Substitutions in a minibinder against an IS200-like transposase domain

The target is a bacterial transposase IS200-like domain-containing protein.

Target sequence: MARHYYNVTLMLNREHERRRLNSGRQAPAVREVLEHFSRRAARVYAWVVMPDHVHLLFSRTRPLKDVARFTGRIKRQVNQRLRVHGGSDLSWRDGCVVYEVNEETLATARNHILANPVRGKLASSPADYDLAASPSPLPAI

Starting binder sequence: QKLTREEMFLEAYDLMFDIIEDWDDSTLAPGGAYAGTVTVTSDDGSTYSQEFYIMRDPNDYDYYYDYYFFNNFYDSYYDYDYDN

This is the structural model for those sequences.
């Protein structure tokens, strides 16, 4: 049974959204949704919340027919959680970007995602950035 | 210069982001996708090509899937991870 690996990016609409995912009420909302996704929707090897986008690396036992529909639930659930606390919806870009990986590149993709905050000058090491996680272990080679 | 497979993967990843940043979402119909390829070549003649997709949300939300995804019931019946 082959697993299918997806590296997905969900982005705010930079022209119309001034709020940042990694601050304010957005941060706990995004964290809660990604943690729920990791428990219920897929095996997640990494996620990171950047100021205007999210990277998510996950696998499923069956290929996804529509990755944008599948991961779009994350965008909608974040907005729902913001509304529960009196906030307005974030302006997300439609859809997503998908970069399919395999078992040979999975570890590299995971480490690259977790290092994003260092490249973005948000932290001095991946361990110092708290809006990131690697909930599932890498598969044995 | 000679690149390892890891270095070629990372360079392809970074080139993909340059394309994504300039992408005009309005060029796709709802539910549509653009398929692209980034190719990196090492000095030893080896190449690495990576496919990527820019996908647009479909018009038809499935509120029942969103509801079950959030409330746990749907997860029990939707596409399990068999990795046990």
């Amino acid at each position: 049974m082959a697993r299918h690996y997806y590296n997905v990016t969900l982005m705010l609409n930079r022209e119309h959204e001034r709020r940042r995912l990694n601050s304010g009420r957005q941060a706990p909302a995004v964290r809660e949704v990604l943690e729920h996704f990791s428990r219920r929707a897929a095996r997640v090897y990494a996620w990171v919340v950047m100021p205007d986008h999210v990277h998510l690396l996950f696998s499923r036992t069956r290929p996804l027919k529509d990755v944008a529909r599948f991961t779009g639930r994350i965008k909608r659930q974040v907005n729902q959680r913001l509304r529960v606390h009196g906030g307005s919806d974030l302006s997300w870009r439609d859809g997503c970007v998908v970069y399919e990986v395999n078992e040979e590149t999975l570890a590299t993709a995971r480490n690259h995602i977790l290092a994003n905050p260092v490249r973005g000058k948000l932290a001095s090491s991946p361990a110092d950035y708290d809006l990131a996680a690697s909930p599932s272990p890498l598969p044995a080679i | 210069q000679k690149l390892t497979r890891e270095e070629m993967f990372l360079e392809a990843y970074d080139l993909m982001f340059d394309i994504i940043e300039d992408w005009d979402d309005s060029t796709l119909a709802p539910g549509g996708a653009y398929a692209g390829t980034v190719t990196v070549t090492s000095d030893d003649g080896s190449t690495y090509s990576q496919e990527f997709y820019i996908m647009r949300d479909p018009n038809d939300y499935d509120y029942y899937y969103d509801y079950y995804f959030f409330n746990n019931f749907y997860d029990s019946y939707y596409d399990y991870d068999y990795d046990n």

All structures and binding outcomes described here are computed predictions rather than measurements.

Step 1. Variant Y13M+W23F has increased predicted affinity relative to the starting design. In binder helix 1, Tyr13 hydrogen-bonds to target Asn7 and packs against Asn7, Tyr99 and His112, whereas Met13 keeps only the Tyr99 contact. Either ring at binder loop position 23 just grazes target Arg93. The contacts do not explain the gain, and neither substitution can be credited alone. Both are carried forward into the reference, meaning the best design so far.

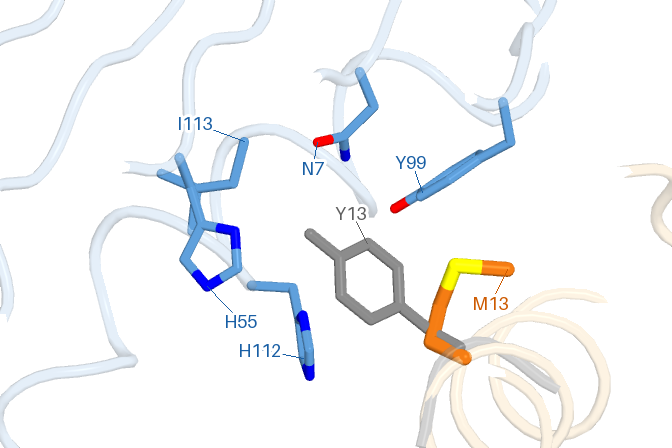
Y13M beside target Asn7, Tyr99 and His112, with the old side chain gray, the new one orange and target residues blue. Throughout, dashed lines are the polar contacts of just the one model drawn; the text follows the consensus of the predictions, so the two can differ.

Step 2. The M55E variant is predicted to bind worse than the reference. Met55, in binder strand 2, pairs its backbone with target Cys96 and packs against Ala68, Cys96 and Val98. The variant cannot be placed reliably, but a charge on this nonpolar patch is a plausible cost. Met55 stays.

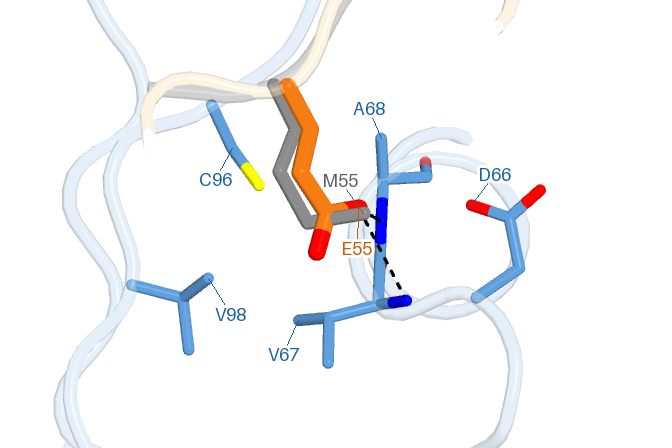
M55E beside target Ala68, Cys96 and Val98.

Step 3. Variant D66W+F70E gives a large loss in computed affinity. In binder helix 2, Asp66 forms salt bridges with target Arg73 and Arg76, while binder Phe70 rests against target His36, Phe37, Arg73 and Gln77. The variant has no dependable pose. Losing the charge pairs, the aromatic packing or both may be responsible, and neither substitution is kept.

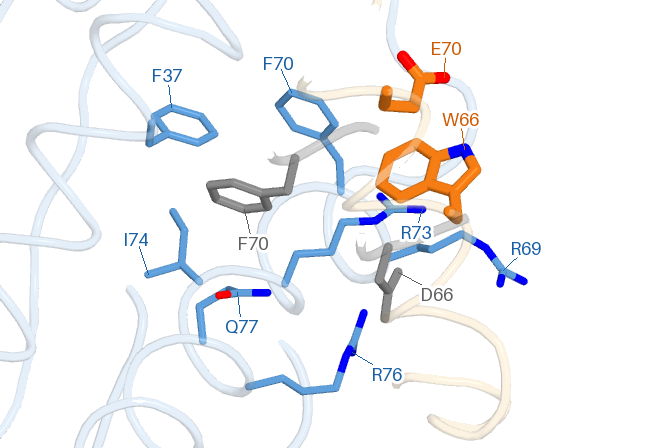
D66W+F70E laid onto the reference pose, near target Phe37, Arg73, Arg76 and Gln77.

Step 4. The I54F+D83E variant is modelled to engage the target less strongly than the reference does. In binder strand 2, Phe54 packs against target Val97, which Ile54 only brushes, while Glu83 in the binder's tail loses the salt bridge of Asp83 with target Arg43. The pose shifts, and binder Met55 stops packing against target Ala68 and Cys96. The two effects cannot be separated, and both substitutions are dropped.

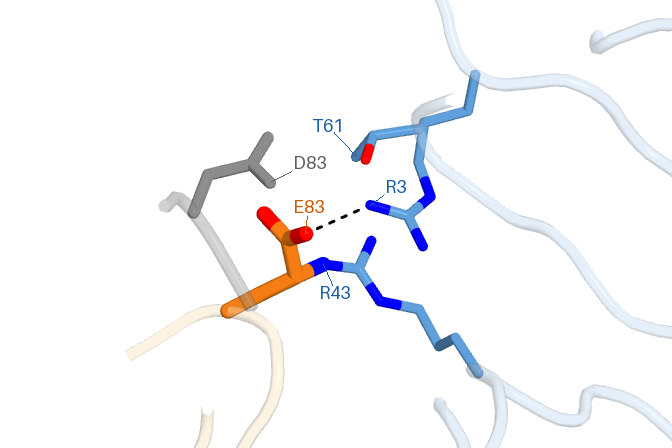
D83E with target Arg3, Arg43 and Thr61.

Step 5. Variant D79L roughly matches the reference in predicted affinity. Leucine in the binder's tail gives up a salt bridge with target Arg60, but hydrogen-bonds to that residue through its backbone and packs against target Phe70. These changes may offset each other. Asp79 is retained.

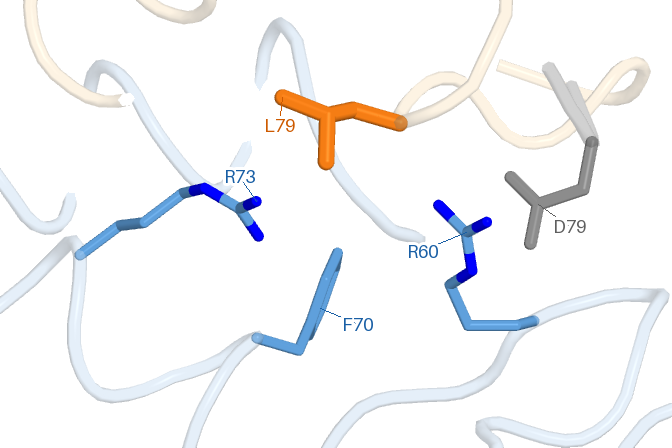
D79L near target Arg60, Phe70 and Arg73, with the old binder laid onto the new pose.

Step 6. The M16Y+D25E variant is predicted to bind far worse than the reference. Met16 in binder helix 1 lies against target Tyr99, and binder loop residue Asp25 forms a salt bridge with target Arg93. The variant's placement is uncertain. A bulky ring could crowd Tyr99, or a longer acid could misalign the salt bridge, but neither is tested alone. Both are discarded.

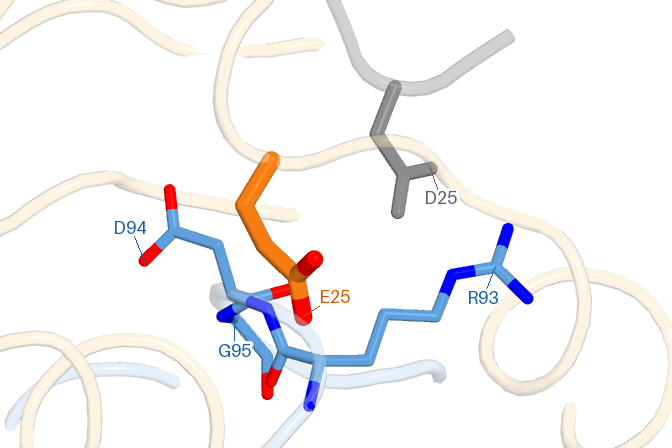
D25E laid onto the reference pose, near target Arg93, Asp94 and Gly95.

Step 7. Variant M55V shows a loss in computed affinity. Binder Val55 preserves the backbone pairing with target Cys96 and the contact with Ala68, but no longer packs against Cys96 or Val98. Together with M55E, this suggests that the position needs both reach and nonpolar character. Met55 again stays.

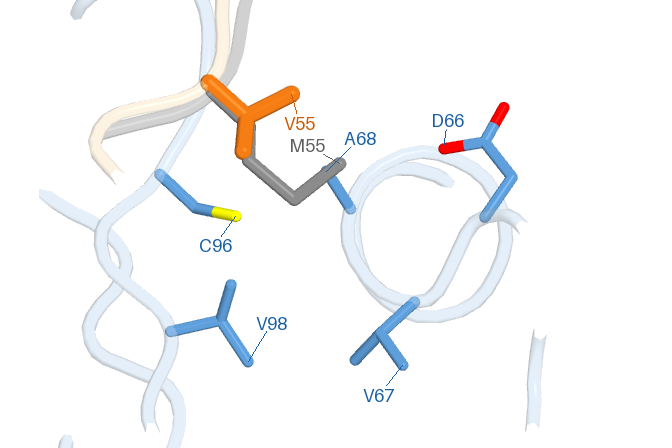
M55V beside target Ala68, Cys96 and Val98.

Step 8. The Y61E variant is expected to engage the target less strongly than the reference does. Binder loop residue Tyr61 packs against target Arg76, whereas Glu61, in a different pose, only skims target Arg60 and Arg62. A ring lying along the arginine may be worth more here than an opposite charge. Tyr61 is kept.

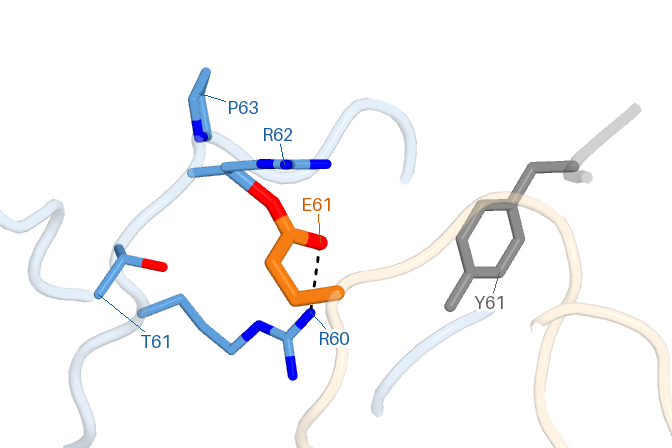
Y61E near target Arg60 and Arg62, with the old binder laid onto the new pose.

Step 9. Variant N84D has about the same predicted affinity as the reference. The binder's terminal Asn84 has no stable partner, and Asp84 only grazes target Met1 and Thr61, so the added charge probably has little to act on. It is not adopted.

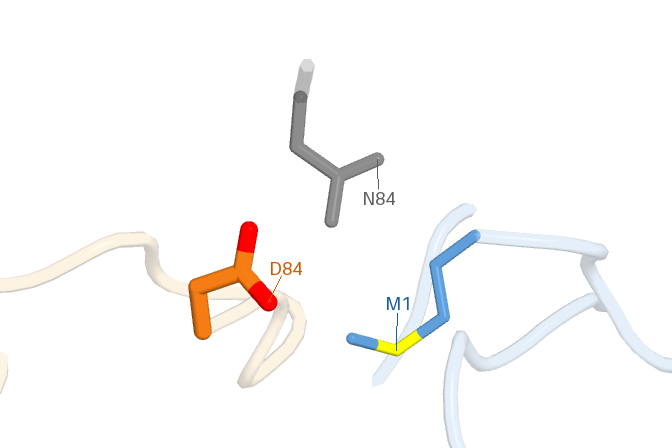
N84D near target Met1, with the old binder laid onto the new pose.

Step 10. The F73L variant is predicted to bind about as well as the reference. Binder loop residue Phe73 makes marginal contact with target Arg40, and Leu73 has no consistent contact. The pose shifts, with gains and losses elsewhere, and the ring appears to contribute little. The reference stands.

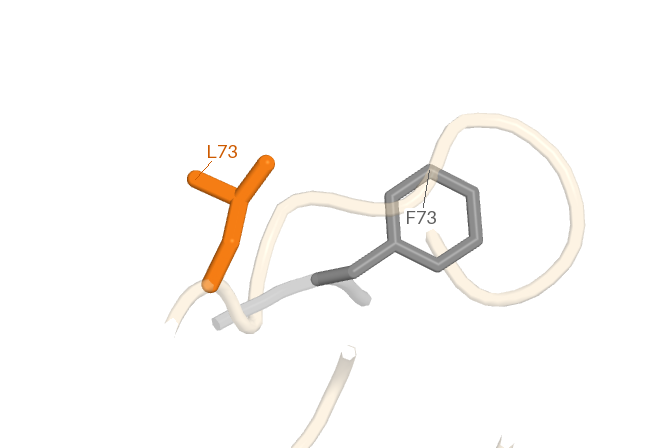
F73L with the old binder laid onto the new pose and no target residue close enough to draw.

Step 11. Variant I20A gives a large gain in computed affinity. Ile20 in binder helix 1 packs against target Met11 and Val97. Ala20 gives up Met11, keeps Val97 and adds a backbone hydrogen bond to target Arg93. Along the same helix, binder Met13 now reaches target Ala109 and His112, and binder Asp14 hydrogen-bonds to that histidine. The smaller side chain probably lets the whole helix seat better. This variant becomes the reference.

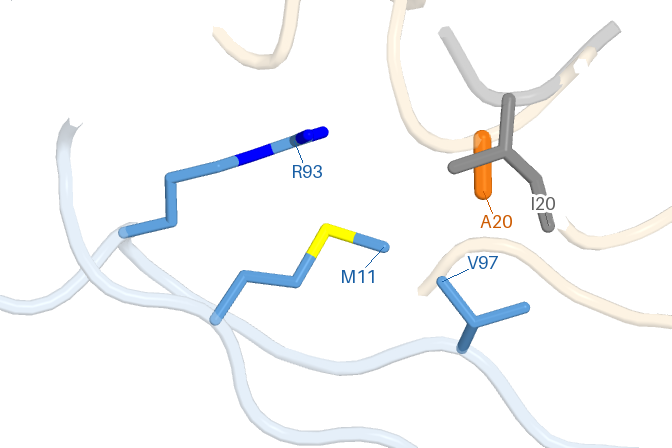
I20A beside target Met11, Arg93 and Val97.

Step 12. The M16I variant is modelled to engage the target more strongly than the reference does. Both side chains pack from binder helix 1 against target Tyr99, so the contacts alone do not explain the difference. The more rigid isoleucine may fit the ring with less loss of freedom. M16I is carried forward.

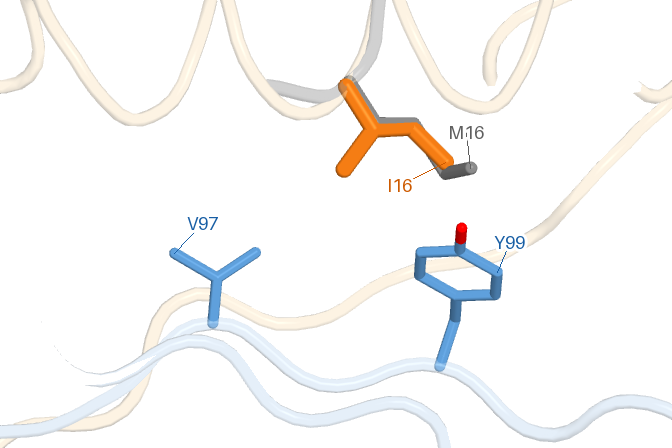
M16I beside target Val97 and Tyr99.

Step 13. Variant Y53F is about level with the reference in predicted affinity. This residue of binder strand 2 pairs with target Val98 through the backbone, an interaction that needs no hydroxyl and survives the substitution. Tyr53 remains.

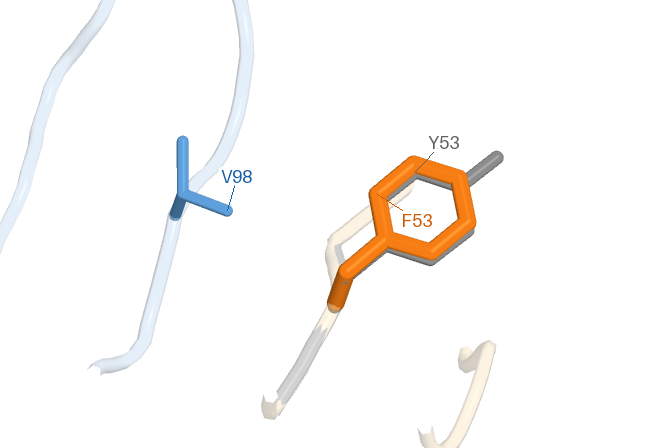
Y53F beside target Val98.

Step 14. The Y77D variant's predicted binding is roughly equivalent to that of the reference. Tyr77 in the binder's tail has no lasting target contact, and Asp77 only brushes target Arg62, apparently without forming a useful charge pair. The substitution is not kept.

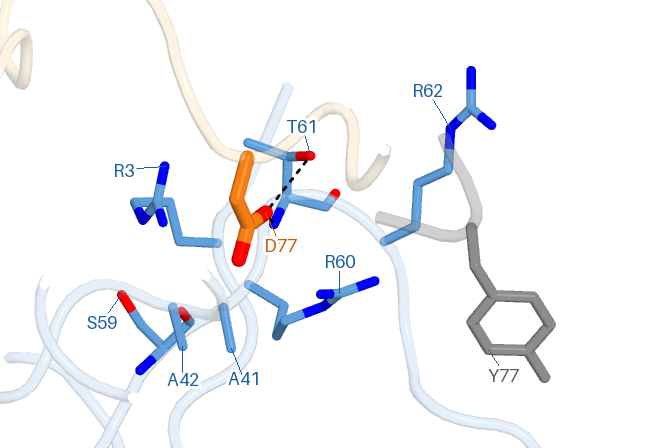
Y77D near target Arg60, Thr61 and Arg62, with the old binder laid onto the new pose.

Step 15. Variant D60W gives essentially no change in computed affinity. Binder loop residue Asp60 forms a salt bridge with target Arg69, while Trp60 finds no stable partner and the pose shifts. The bridge seems dispensable, perhaps because water competes for both charges. Asp60 stays.

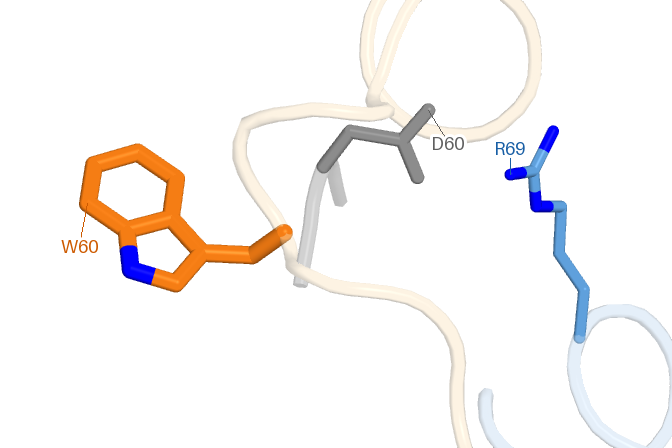
D60W beside target Arg69.

Step 16. The F23Q variant is expected to engage the target less strongly than the reference does. Binder loop residue Phe23 makes a backbone hydrogen bond to target Arg93. Gln23 hardly reaches that arginine, and binder Asp25 also loses its salt bridge to it. An aromatic residue may help hold the loop in shape, so Phe23 is retained.

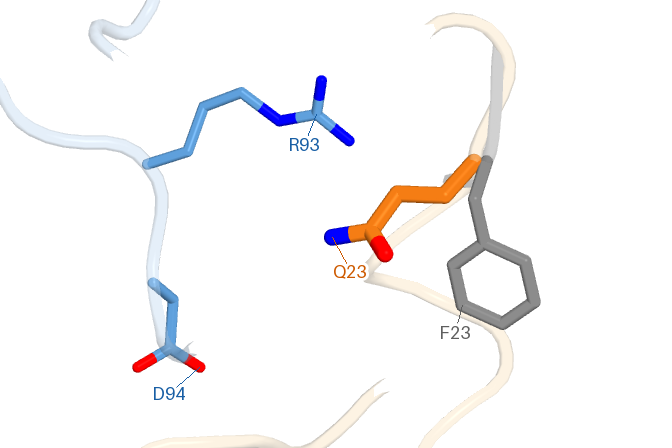
F23Q beside target Arg93 and Asp94.

Step 17. Variant D57M approximately matches the reference in predicted affinity. Binder loop residue Asp57 forms a salt bridge with target Lys75 and a hydrogen bond to the Gly95 backbone, but sits near the like charge of target Asp94. Methionine removes both the attractions and the repulsion, and adds packing against target Ala68 and Arg69. The trade appears even, and Asp57 remains.

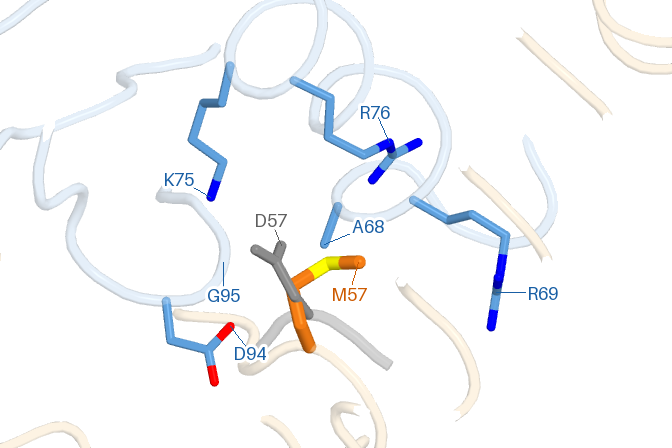
D57M among target Ala68, Arg69, Lys75, Asp94 and Gly95.

Step 18. The Y78F variant is predicted to bind much as the reference does. Tyr78 in the binder's tail lacks a steady contact, whereas Phe78 lies against target Arg73 in a shifted pose. The added packing brings no evident benefit, and the substitution is not adopted.

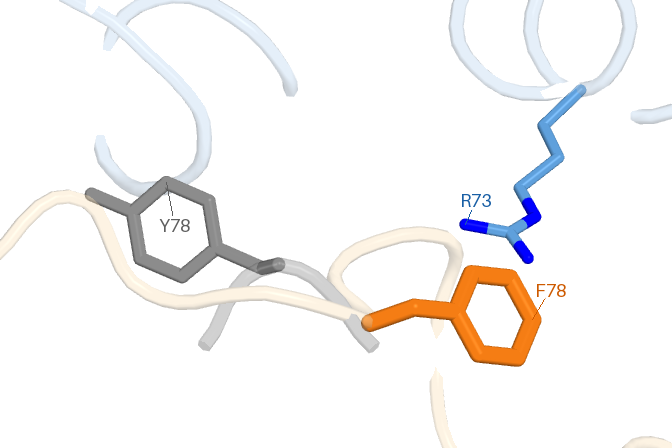
Y78F near target Arg73, with the old binder laid onto the new pose.

Step 19. Variant D81E shows no appreciable change in computed affinity. The longer acid in the binder's tail keeps the contact with target Thr61 and adds a salt bridge with target Arg3, which may be too peripheral to matter. Asp81 is kept.

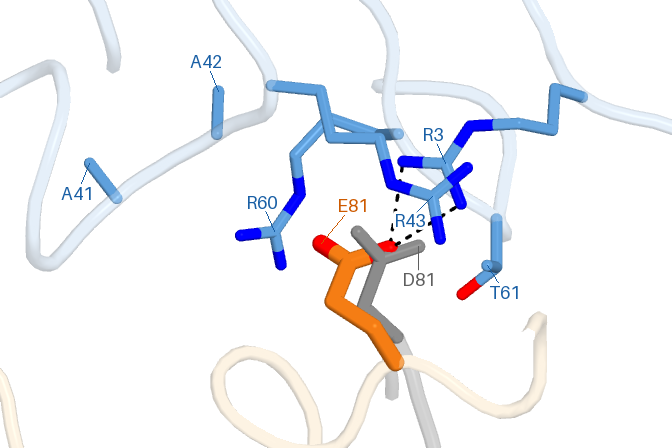
D81E near target Arg3, Arg43 and Thr61.

The best design overall is Y13M+M16I+I20A+W23F, the reference from step 12. It is predicted to bind far better than the starting design, and its interface is modelled with confidence.

Final binder sequence: QKLTREEMFLEAMDLIFDIAEDFDDSTLAPGGAYAGTVTVTSDDGSTYSQEFYIMRDPNDYDYYYDYYFFNNFYDSYYDYDYDN

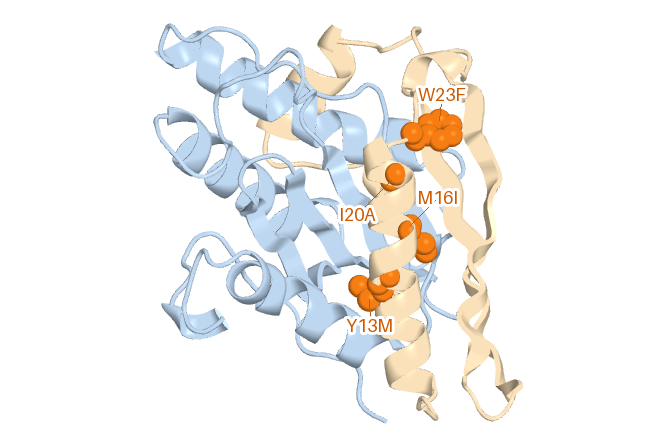
The final complex, with the target pale blue, the binder pale orange and side chains that differ from the start as orange spheres.

The predictions favor a closely fitted nonpolar face on binder helix 1, set against target Val97, Tyr99 and the helix bearing Thr108, Ala109 and His112. Small alanine at binder position 20 and isoleucine at 16 each help as single substitutions, whereas methionine at 13 is supported only together with Phe23. Binder Phe9, Leu10 and Phe17 complete this face, though they are not varied. In the following loop, phenylalanine is preferred over glutamine at 23, with Asp25 paired to target Arg93.

On binder strand 2, the models favor backbone pairing with target Cys96 and Val98 and a long nonpolar side chain at 55, where both a charge and a shorter residue are best avoided. They also favor keeping binder Tyr61, Asp66 and Phe70 against the target helix bearing Arg73 and Arg76, although the last two are tested only jointly. The pairs M16Y+D25E and I54F+D83E are likewise disfavored. Single substitutions at binder positions 57 and 60 or in the tail leave predicted affinity about the same even when they make or break a salt bridge, so the predictions reward fit at the central nonpolar contacts more than added charge.